The starting design is a 94-residue minibinder set against a DUF4432 family protein from a Rhodocyclaceae bacterium.

Target sequence: MSLHIDLATAAGEEFAGRLAAAPELRQDALLLTLRDGTSIEIRYAAADAYSLSWQRQGVWGRVDTAPCHPGLATWPNHFHAGDGTVHSDPLTRCGADPRQNLRALLQALAANSAMLGH

Starting design: SKKKELIELLKLLVEAIAGKKKKKKVAKIKFDIYDFEEFSKMSYKQLMKLIKHIIFIDKGLEATSPEEFLEALRKKGISEEVIEEFAEILRAAQ

A model of the two together, with the target as the first chain:
């Protein structure tokens, strides 16, 4: 919970111009909505334990730290593309500052990167 | 073996998540993101870490009573040793 509060504050301060609404704190998640309609669900328990999920107009993506793909170069981190395929995580680093990982995600989504359609 | 028991526990846990995530997801994450065939390739330690991720991050038992889930494990013949390791994770998540 407290990590979600810190991330909500950072998102509201650093990305206010890109957010469609104030960050929304839920019981066990942080929800963000970007001006382009992207919905983001953030579940962060620790620097090495998180899931970041997003969707825009039916195209979805997710990066997470679940250690179920041991063959990937970025293990445990991996990226679920909208077509259901799994790839190395191109955005976040397990153990990095959560604010840096969130910033990388928000910047990639604002740039309309391949994370939305791979 | 204890690893086989843990894999069966993990399958039951993933199945318990499926209905809950459909109602709570903002991003409409696909519920079949866990590939059961990958579990046999993981070590016992890796399987325990995955269980922790499901419990702490995905909140896998929010819709299912922990007591009911533990009883389902006993009915499947999972040893009390494995059940106790899982119960320790549940207690830490509270």
């Amino acid at each position: 919970m407290s990590l979600h509060i810190d991330l909500a504050t950072a998102a509201g301060e650093e990305f206010a111009g890109r957010l469609a609404a104030a960050p929304e704190l839920r019981q066990d998640a942080l929800l963000l909505t970007l001006r382009d309609g992207t919905s983001i669900e953030i579940r962060y328990a620790a620097a090495d334990a998180y899931s970041l999920s997003w969707q825009r107009q039916g195209v979805w993506g997710r990066v997470d730290t679940a250690p179920c793909h041991p063959g990937l170069a970025t293990w445990p981190n991996h990226f679920h593309a909208g077509d259901g395929t799994v790839h190395s995580d191109p955005l976040t680093r397990c153990g990095a500052d959560p604010r840096q990982n969130l910033r990388a995600l928000l910047q990639a989504l604002a740039a309309n990167s391949a994370m939305l359609g791979h | 073996s204890k690893k086989k028991e843990l894999i069966e526990l993990l399958k039951l846990l993933v199945e318990a998540i499926a209905g809950k995530k459909k109602k709570k997801k903002v991003a409409k994450i696909k519920f079949d993101i866990y590939d059961f065939e990958e579990f046999s390739k993981m070590s016992y330690k890796q399987l325990m870490k995955l269980i922790k991720h499901i419990i702490f991050i995905d909140k896998g038992l929010e819709a299912t009573s922990p007591e009911e889930f533990l009883e389902a494990l006993r009915k499947k013949g999972i040893s009390e040793e494995v059940i106790e390791e899982f119960a320790e994770i549940l207690r830490a998540a509270q």

Nothing here has been measured: the structures and all effects on binding are computed predictions.

The binder lays its third helix and a long loop across the target's strands. On helix 3, Ile57 nestles among target Ala45, Ala49, Tyr50 and Ser51, while Asp58 forms a salt bridge with target Arg62. In the loop, Val26 meets target Leu31, and Ile29, Lys30 and Ile33 cover target Trp60, Arg62 and His80. Binder Met42, Leu50 and His53 rest against the target loop carrying Thr65, Ala66 and Cys68. Below, residues belong to the binder unless identified as the target's.

## Trial 1

With Ala27Glu in the long loop and Asp58Asn in helix 3, the design ranks far worse than the start, which serves as the first reference. The variant cannot be placed reliably. Ala27 only grazes target Ser53 and Gln55, whereas Asp58 pairs with target Arg62. Asparagine keeps aspartate's shape without its charge, so losing the salt bridge is a plausible cause, although the added glutamate may contribute.

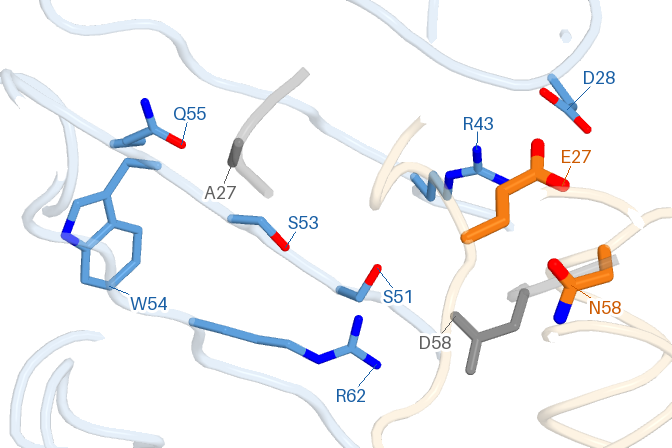
Ala27Glu and Asp58Asn are laid onto the earlier pose, with old side chains gray, new ones orange, and target residues, including Ser53, Gln55 and Arg62, blue. In every panel, a dashed line is a polar contact in that particular model; the discussion ignores those that don't recur across predictions.

## Trial 2

Ile33Asn in the loop and Lys49Tyr in helix 3 are together predicted to impair binding. In the reference, Ile33 leans on target Arg62 and His80, and Lys49 just reaches target Pro67. A small polar amide may replace isoleucine's greasy surface poorly, but with no dependable pose, neither substitution can be singled out.

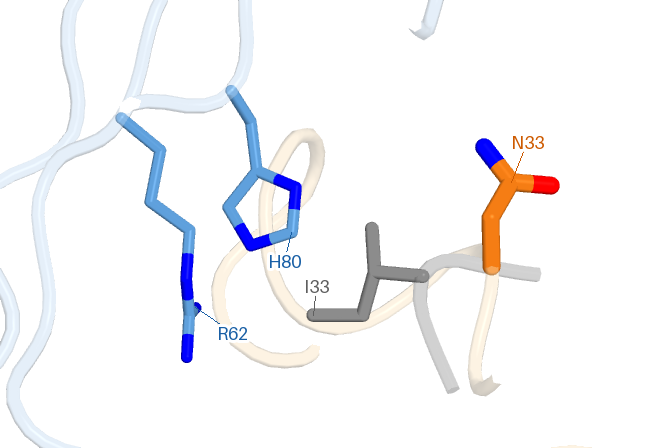
Ile33Asn is overlaid on the earlier pose beside target Arg62 and His80.

## Trial 3

Combining Ile57Leu and Asp58Val in helix 3 gives what is expected to be a much weaker binder. Its placement is uncertain. Leucine moves the branch point of the side chain lying against target Ala49 and Tyr50, and valine cannot pair with target Arg62. The missing carboxylate is a suspect shared with trial 1.

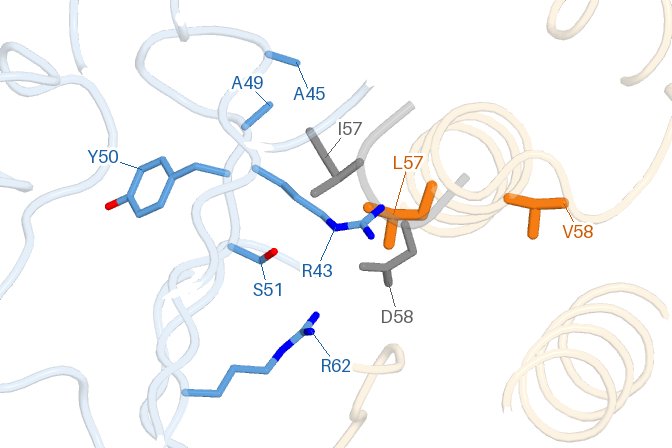
Ile57Leu and Asp58Val are overlaid on the earlier pose near target Ala49, Tyr50, Ser51 and Arg62.

## Trial 4

Lys24His in the loop and His53Tyr in helix 3 leave the ranking about the same. Unlike the lysine, His24 reaches target Leu31. Tyr53 keeps histidine's contacts with target Thr65 and Ala66, adds target Asp64, and hydrogen-bonds to the target's Arg62 and Tyr50 backbone. These extra contacts bring no evident gain, and the reference is retained.

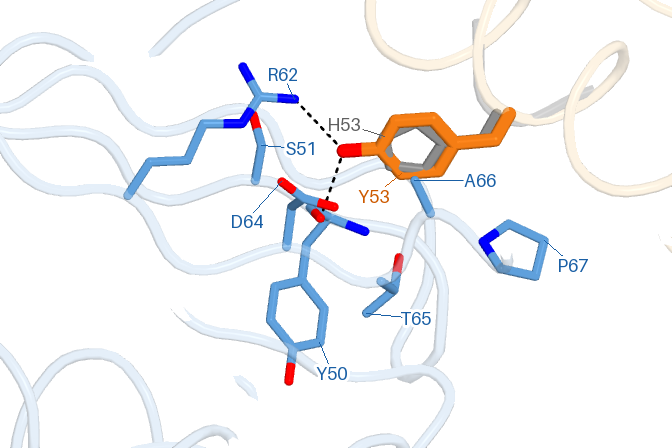
His53Tyr is shown with target Tyr50, Arg62, Asp64, Thr65 and Ala66.

## Trial 5

The loop substitutions Lys24Asn and Asp32Pro are predicted to improve binding, and both enter the reference. Position 24 has no lasting contact before or after. Asp32 has none either, but Pro32 settles against target Trp60 and Arg62. The binder shifts, bringing Ile29 onto target Ser39, Ile40 and Glu41 and drawing Ile33 away from target Arg62 and His80. Proline may stiffen the loop while offering its ring to the tryptophan, though it is not tested alone.

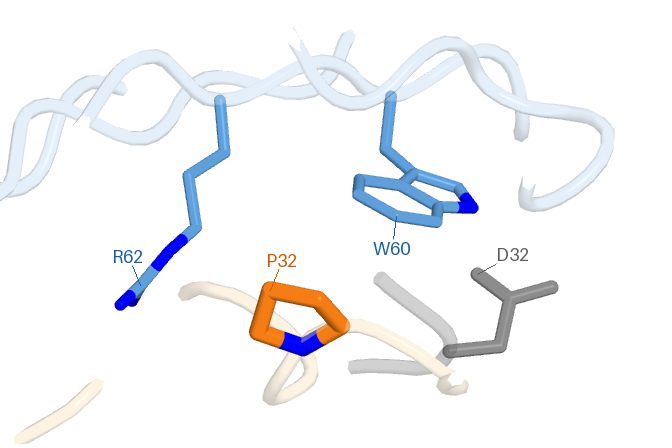
Asp32Pro appears beside target Trp60 and Arg62, with the old binder laid onto the new pose.

## Trial 6

A variant carrying Met42Trp, in the loop before helix 3, and Asp58Gln is predicted to bind far worse. No convincing pose emerges. In the reference, Asp58 pairs with target Arg62, hydrogen-bonds to target Ser51 and makes a backbone hydrogen bond with target Arg43. Longer, neutral glutamine probably disrupts this network, although tryptophan could also be too bulky where Met42 meets target Cys68.

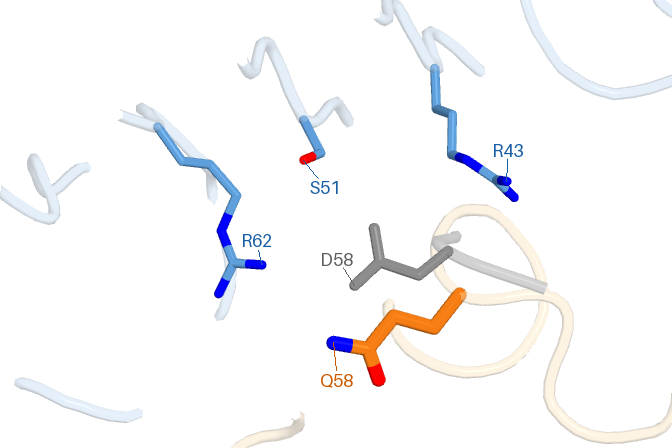
Asp58Gln is shown with target Arg43, Ser51 and Arg62.

## Trial 7

Lys30Met in the long loop and Lys59Phe just past helix 3 rank worse as a pair. Position 30 trades a glancing contact with target Gln55 for packing against target Ser53. Phe59 leaves target Asp28 and hardly reaches target Arg43. As the binder moves, Ile33 regains its old partners, but Ile29 loses the target strand from Ser39 to Glu41. Either that loss or removing a positive charge beside an aspartate could be responsible.

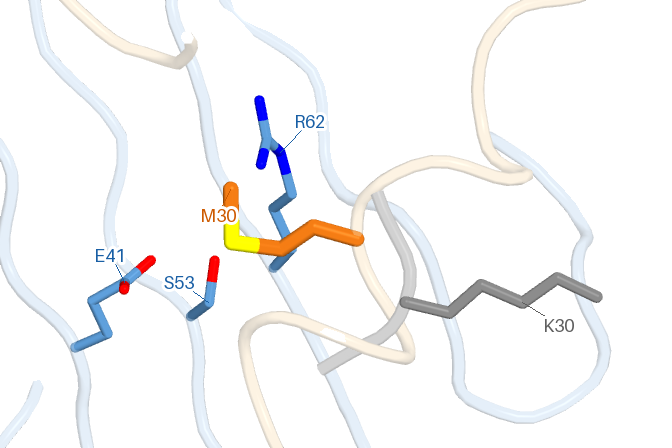
Lys30Met appears near target Glu41, Ser53 and Arg62, with the old binder laid onto the new pose.

## Trial 8

On its own, Lys59Asn is predicted to impair binding. Asparagine stays against target Asp28 and even adds a hydrogen bond to it, while contacts elsewhere lapse, including the hydrogen bond from His53 to target Ser51. Together with trial 7, this suggests that a positive charge suits this acidic spot better than a neutral side chain.

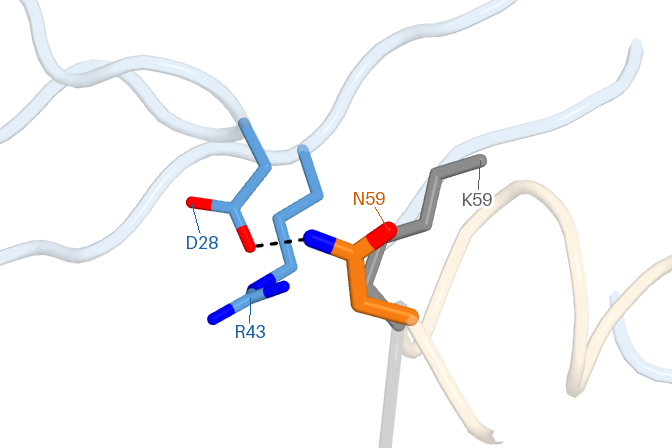
Lys59Asn is shown with target Asp28 and Arg43.

## Trial 9

Lys21Arg, in helix 1, yields a design expected to be a stronger binder, and it becomes the reference. Both side chains form a salt bridge with target Glu41. Arginine's broad guanidinium group may engage the carboxylate more effectively, enough to offset its closeness to the positive charge of target Arg43.

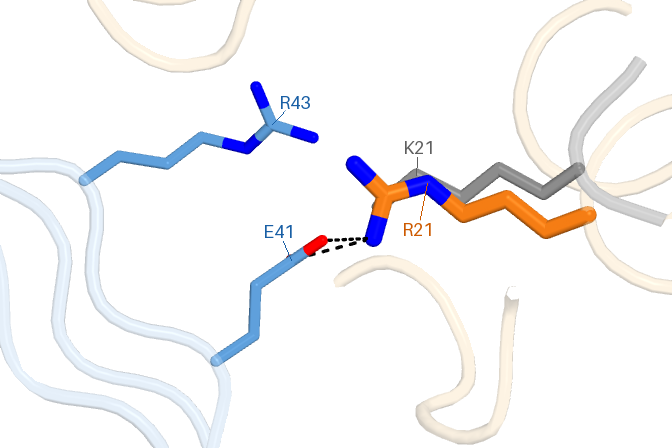
Lys21Arg is drawn beside target Glu41 and Arg43.

## Trial 10

With Val26Leu in the loop and Phe56Ala in helix 3, the design is predicted to bind worse. The pose shifts, and position 26 moves from target Arg26 to target Ile40 and Glu41, which Ile29 vacates. Phe56 has no persistent target contact, and Ala56 merely brushes target Ala45. The lost ring may have supported the binder's own fold, but the two effects are not separated.

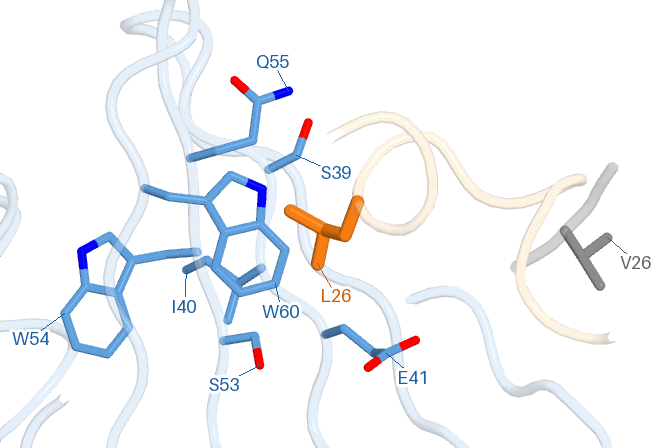
Val26Leu appears near target Ser39, Ile40 and Glu41, with the old binder laid onto the new pose.

## Trial 11

Ile57Val alone ranks worse than the reference. Valine, shorter by one carbon, keeps target Ala49 and Tyr50 and adds target Arg43 and Ser51. The cost may lie farther away: Lys30 loses its backbone hydrogen bond with target Gln55, Tyr34 leaves target His80, and Gln46 leaves target Cys68.

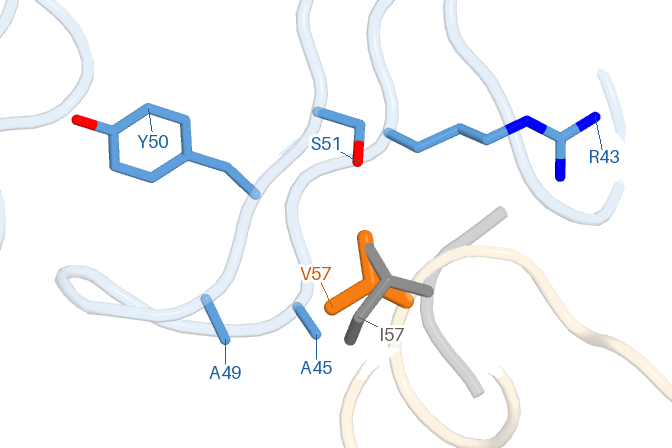
Ile57Val is shown among target Arg43, Ala45, Ala49, Tyr50 and Ser51.

## Trial 12

Predicted binding is essentially unchanged by the loop substitution Ile33Met, which is not carried forward. By now Ile33 only skims target Trp60, His80 and Gly84. Met33 gains a backbone hydrogen bond with target His80, but this loosely engaged position seems to accept either hydrophobic side chain.

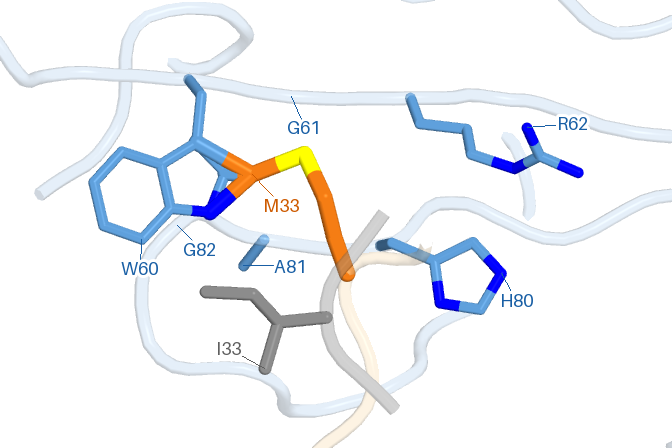
Ile33Met is drawn near target Trp60, Arg62 and His80.

## Trial 13

Phe31Tyr in the loop, paired with Lys49Pro in helix 3, is predicted to impair binding severely. Tyr31 reaches target Trp60, where phenylalanine has no stable contact, while position 49 largely withdraws from target Pro67. The binder shifts, and Ile29 again loses target Ser39, Ile40 and Glu41. Proline lacks the amide hydrogen that helical bonding uses, so a distorted helix 3 is a reasonable, unproven explanation.

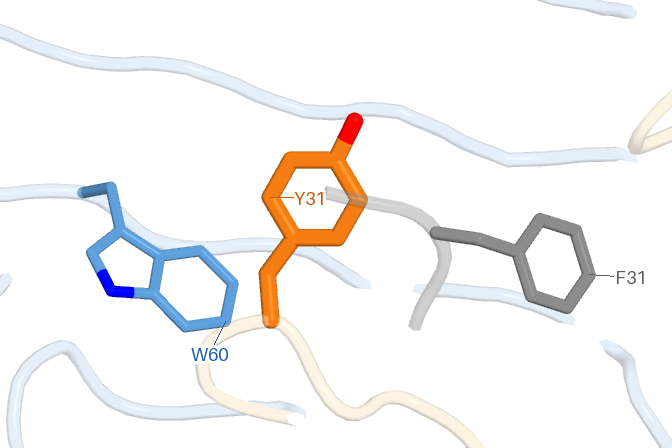
Phe31Tyr appears beside target Trp60, with the old binder laid onto the new pose.

## Trial 14

The design with Val82Thr, in helix 5, is expected to be a weaker binder. Neither residue holds a target contact, so there is no direct explanation at the interface. A hydroxyl in place of a methyl might disturb the binder's internal packing, which would fit Tyr34 leaving target His80 and Gln46 leaving target Cys68 and Pro70.

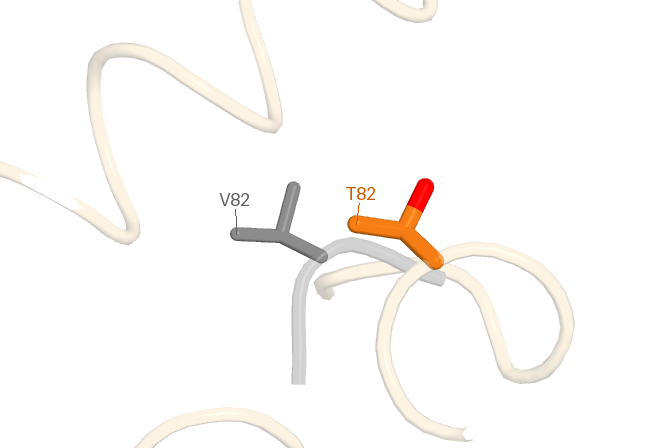
Val82Thr is shown with no target residue close enough to draw.

## Trial 15

Met42Phe and Ile57Val together rank better, and both pass into the reference. Methionine touches target Cys68, whereas the phenyl ring spans target Cys68 and Pro70, and nearby Phe39 also comes against that cysteine. Val57 makes the same contacts as in trial 11, where it ranks worse alone against the same reference. The gain therefore appears to depend on Phe42, whose flat, nonpolar face suits this loop.

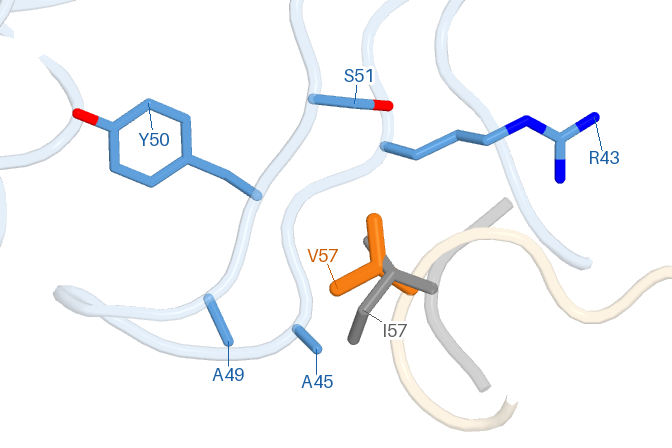
Ile57Val is drawn with target Arg43, Ala49, Tyr50 and Ser51.

## Trial 16

Val26Leu and Phe31Tyr, both in the long loop, are predicted to improve binding and are kept. Val26 has no regular partner at this stage, but the longer leucine reaches target Leu31, a natural hydrophobic match. Position 31 remains peripheral, brushing target Trp60 as well as target Arg62, and Lys30 recovers its backbone hydrogen bond with target Gln55. Neither substitution can take sole credit. Their poorer showings in trials 10 and 13 may reflect the accompanying substitutions or the earlier reference.

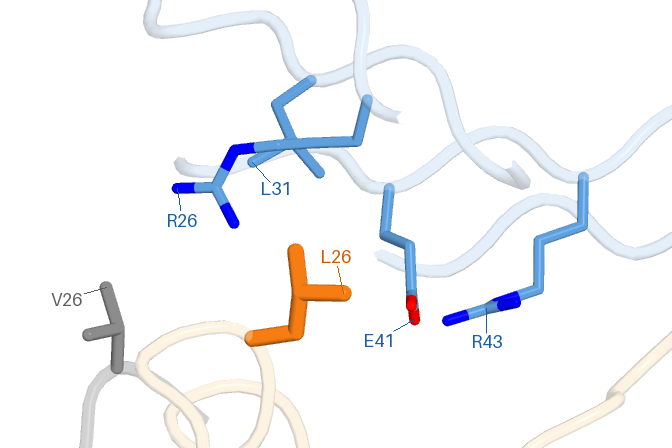
Val26Leu appears near target Arg26, Leu31 and Glu41, with the old binder laid onto the new pose.

## Trial 17

With Gln46Glu in helix 3, the design is predicted to bind worse. Neither side chain consistently touches the target, so local contacts do not explain this. The new charge may act indirectly, since Lys28 and Lys30 lose their backbone hydrogen bonds with target Gln55, and His53 loses its bond to the backbone of target Ala66.

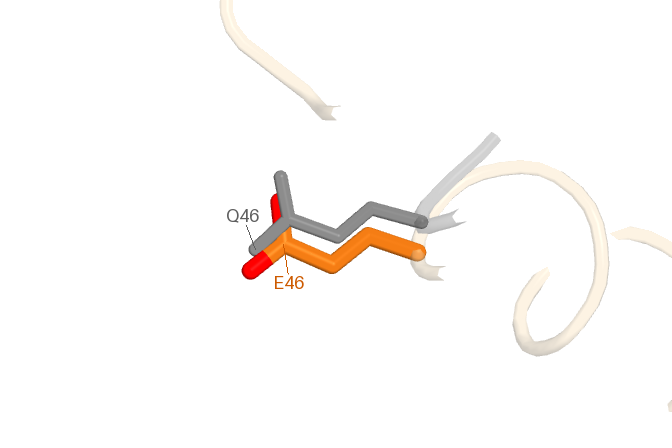
Gln46Glu is shown without target residues, as none lies near enough.

## What the predictions favor

The best design is that of trial 16, carrying Lys21Arg, Lys24Asn, Val26Leu, Phe31Tyr, Asp32Pro, Met42Phe and Ile57Val. It ranks far better than the start, and its interface is modelled with confidence.

Final design: SKKKELIELLKLLVEAIAGKRKKNKLAKIKYPIYDFEEFSKFSYKQLMKLIKHIIFVDKGLEATSPEEFLEALRKKGISEEVIEEFAEILRAAQ

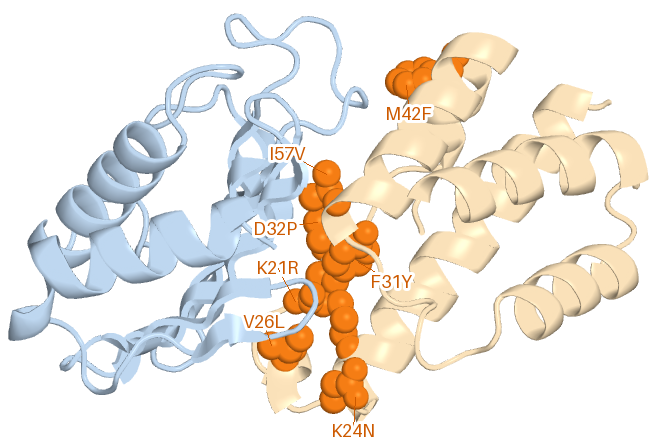
The final complex shows the target in pale blue and the binder in pale orange, with side chains that differ from the start as orange spheres.

The predictions favor complementary charges: aspartate at binder position 58 for target Arg62, arginine at 21 for target Glu41, and lysine at 59 beside target Asp28. Every variant replacing Asp58 ranks far worse, although each carries a second substitution.

Around these, they favor nonpolar side chains: Phe42 over target Cys68 and Pro70, supported by Phe39 and Leu50; Pro32 against target Trp60; Leu26 against target Leu31; and Ile29 on target Ser39 and Ile40. Position 57 suits a beta-branched hydrophobic residue against target Ala49 and Tyr50, with valine favored only alongside Phe42. Hydrogen bonds complete the interface, from His53 to target Thr65 and Ala66, and as backbone bonds linking Lys28 and Lys30 with target Gln55.

The predictions argue against neutralizing positions 58 or 59, placing glutamate at 46 or threonine at 82 and, less certainly, introducing proline at 49 or removing the ring at 56. An extra hydrogen bond is not enough to justify a substitution, since several variants gain one without any predicted improvement in binding.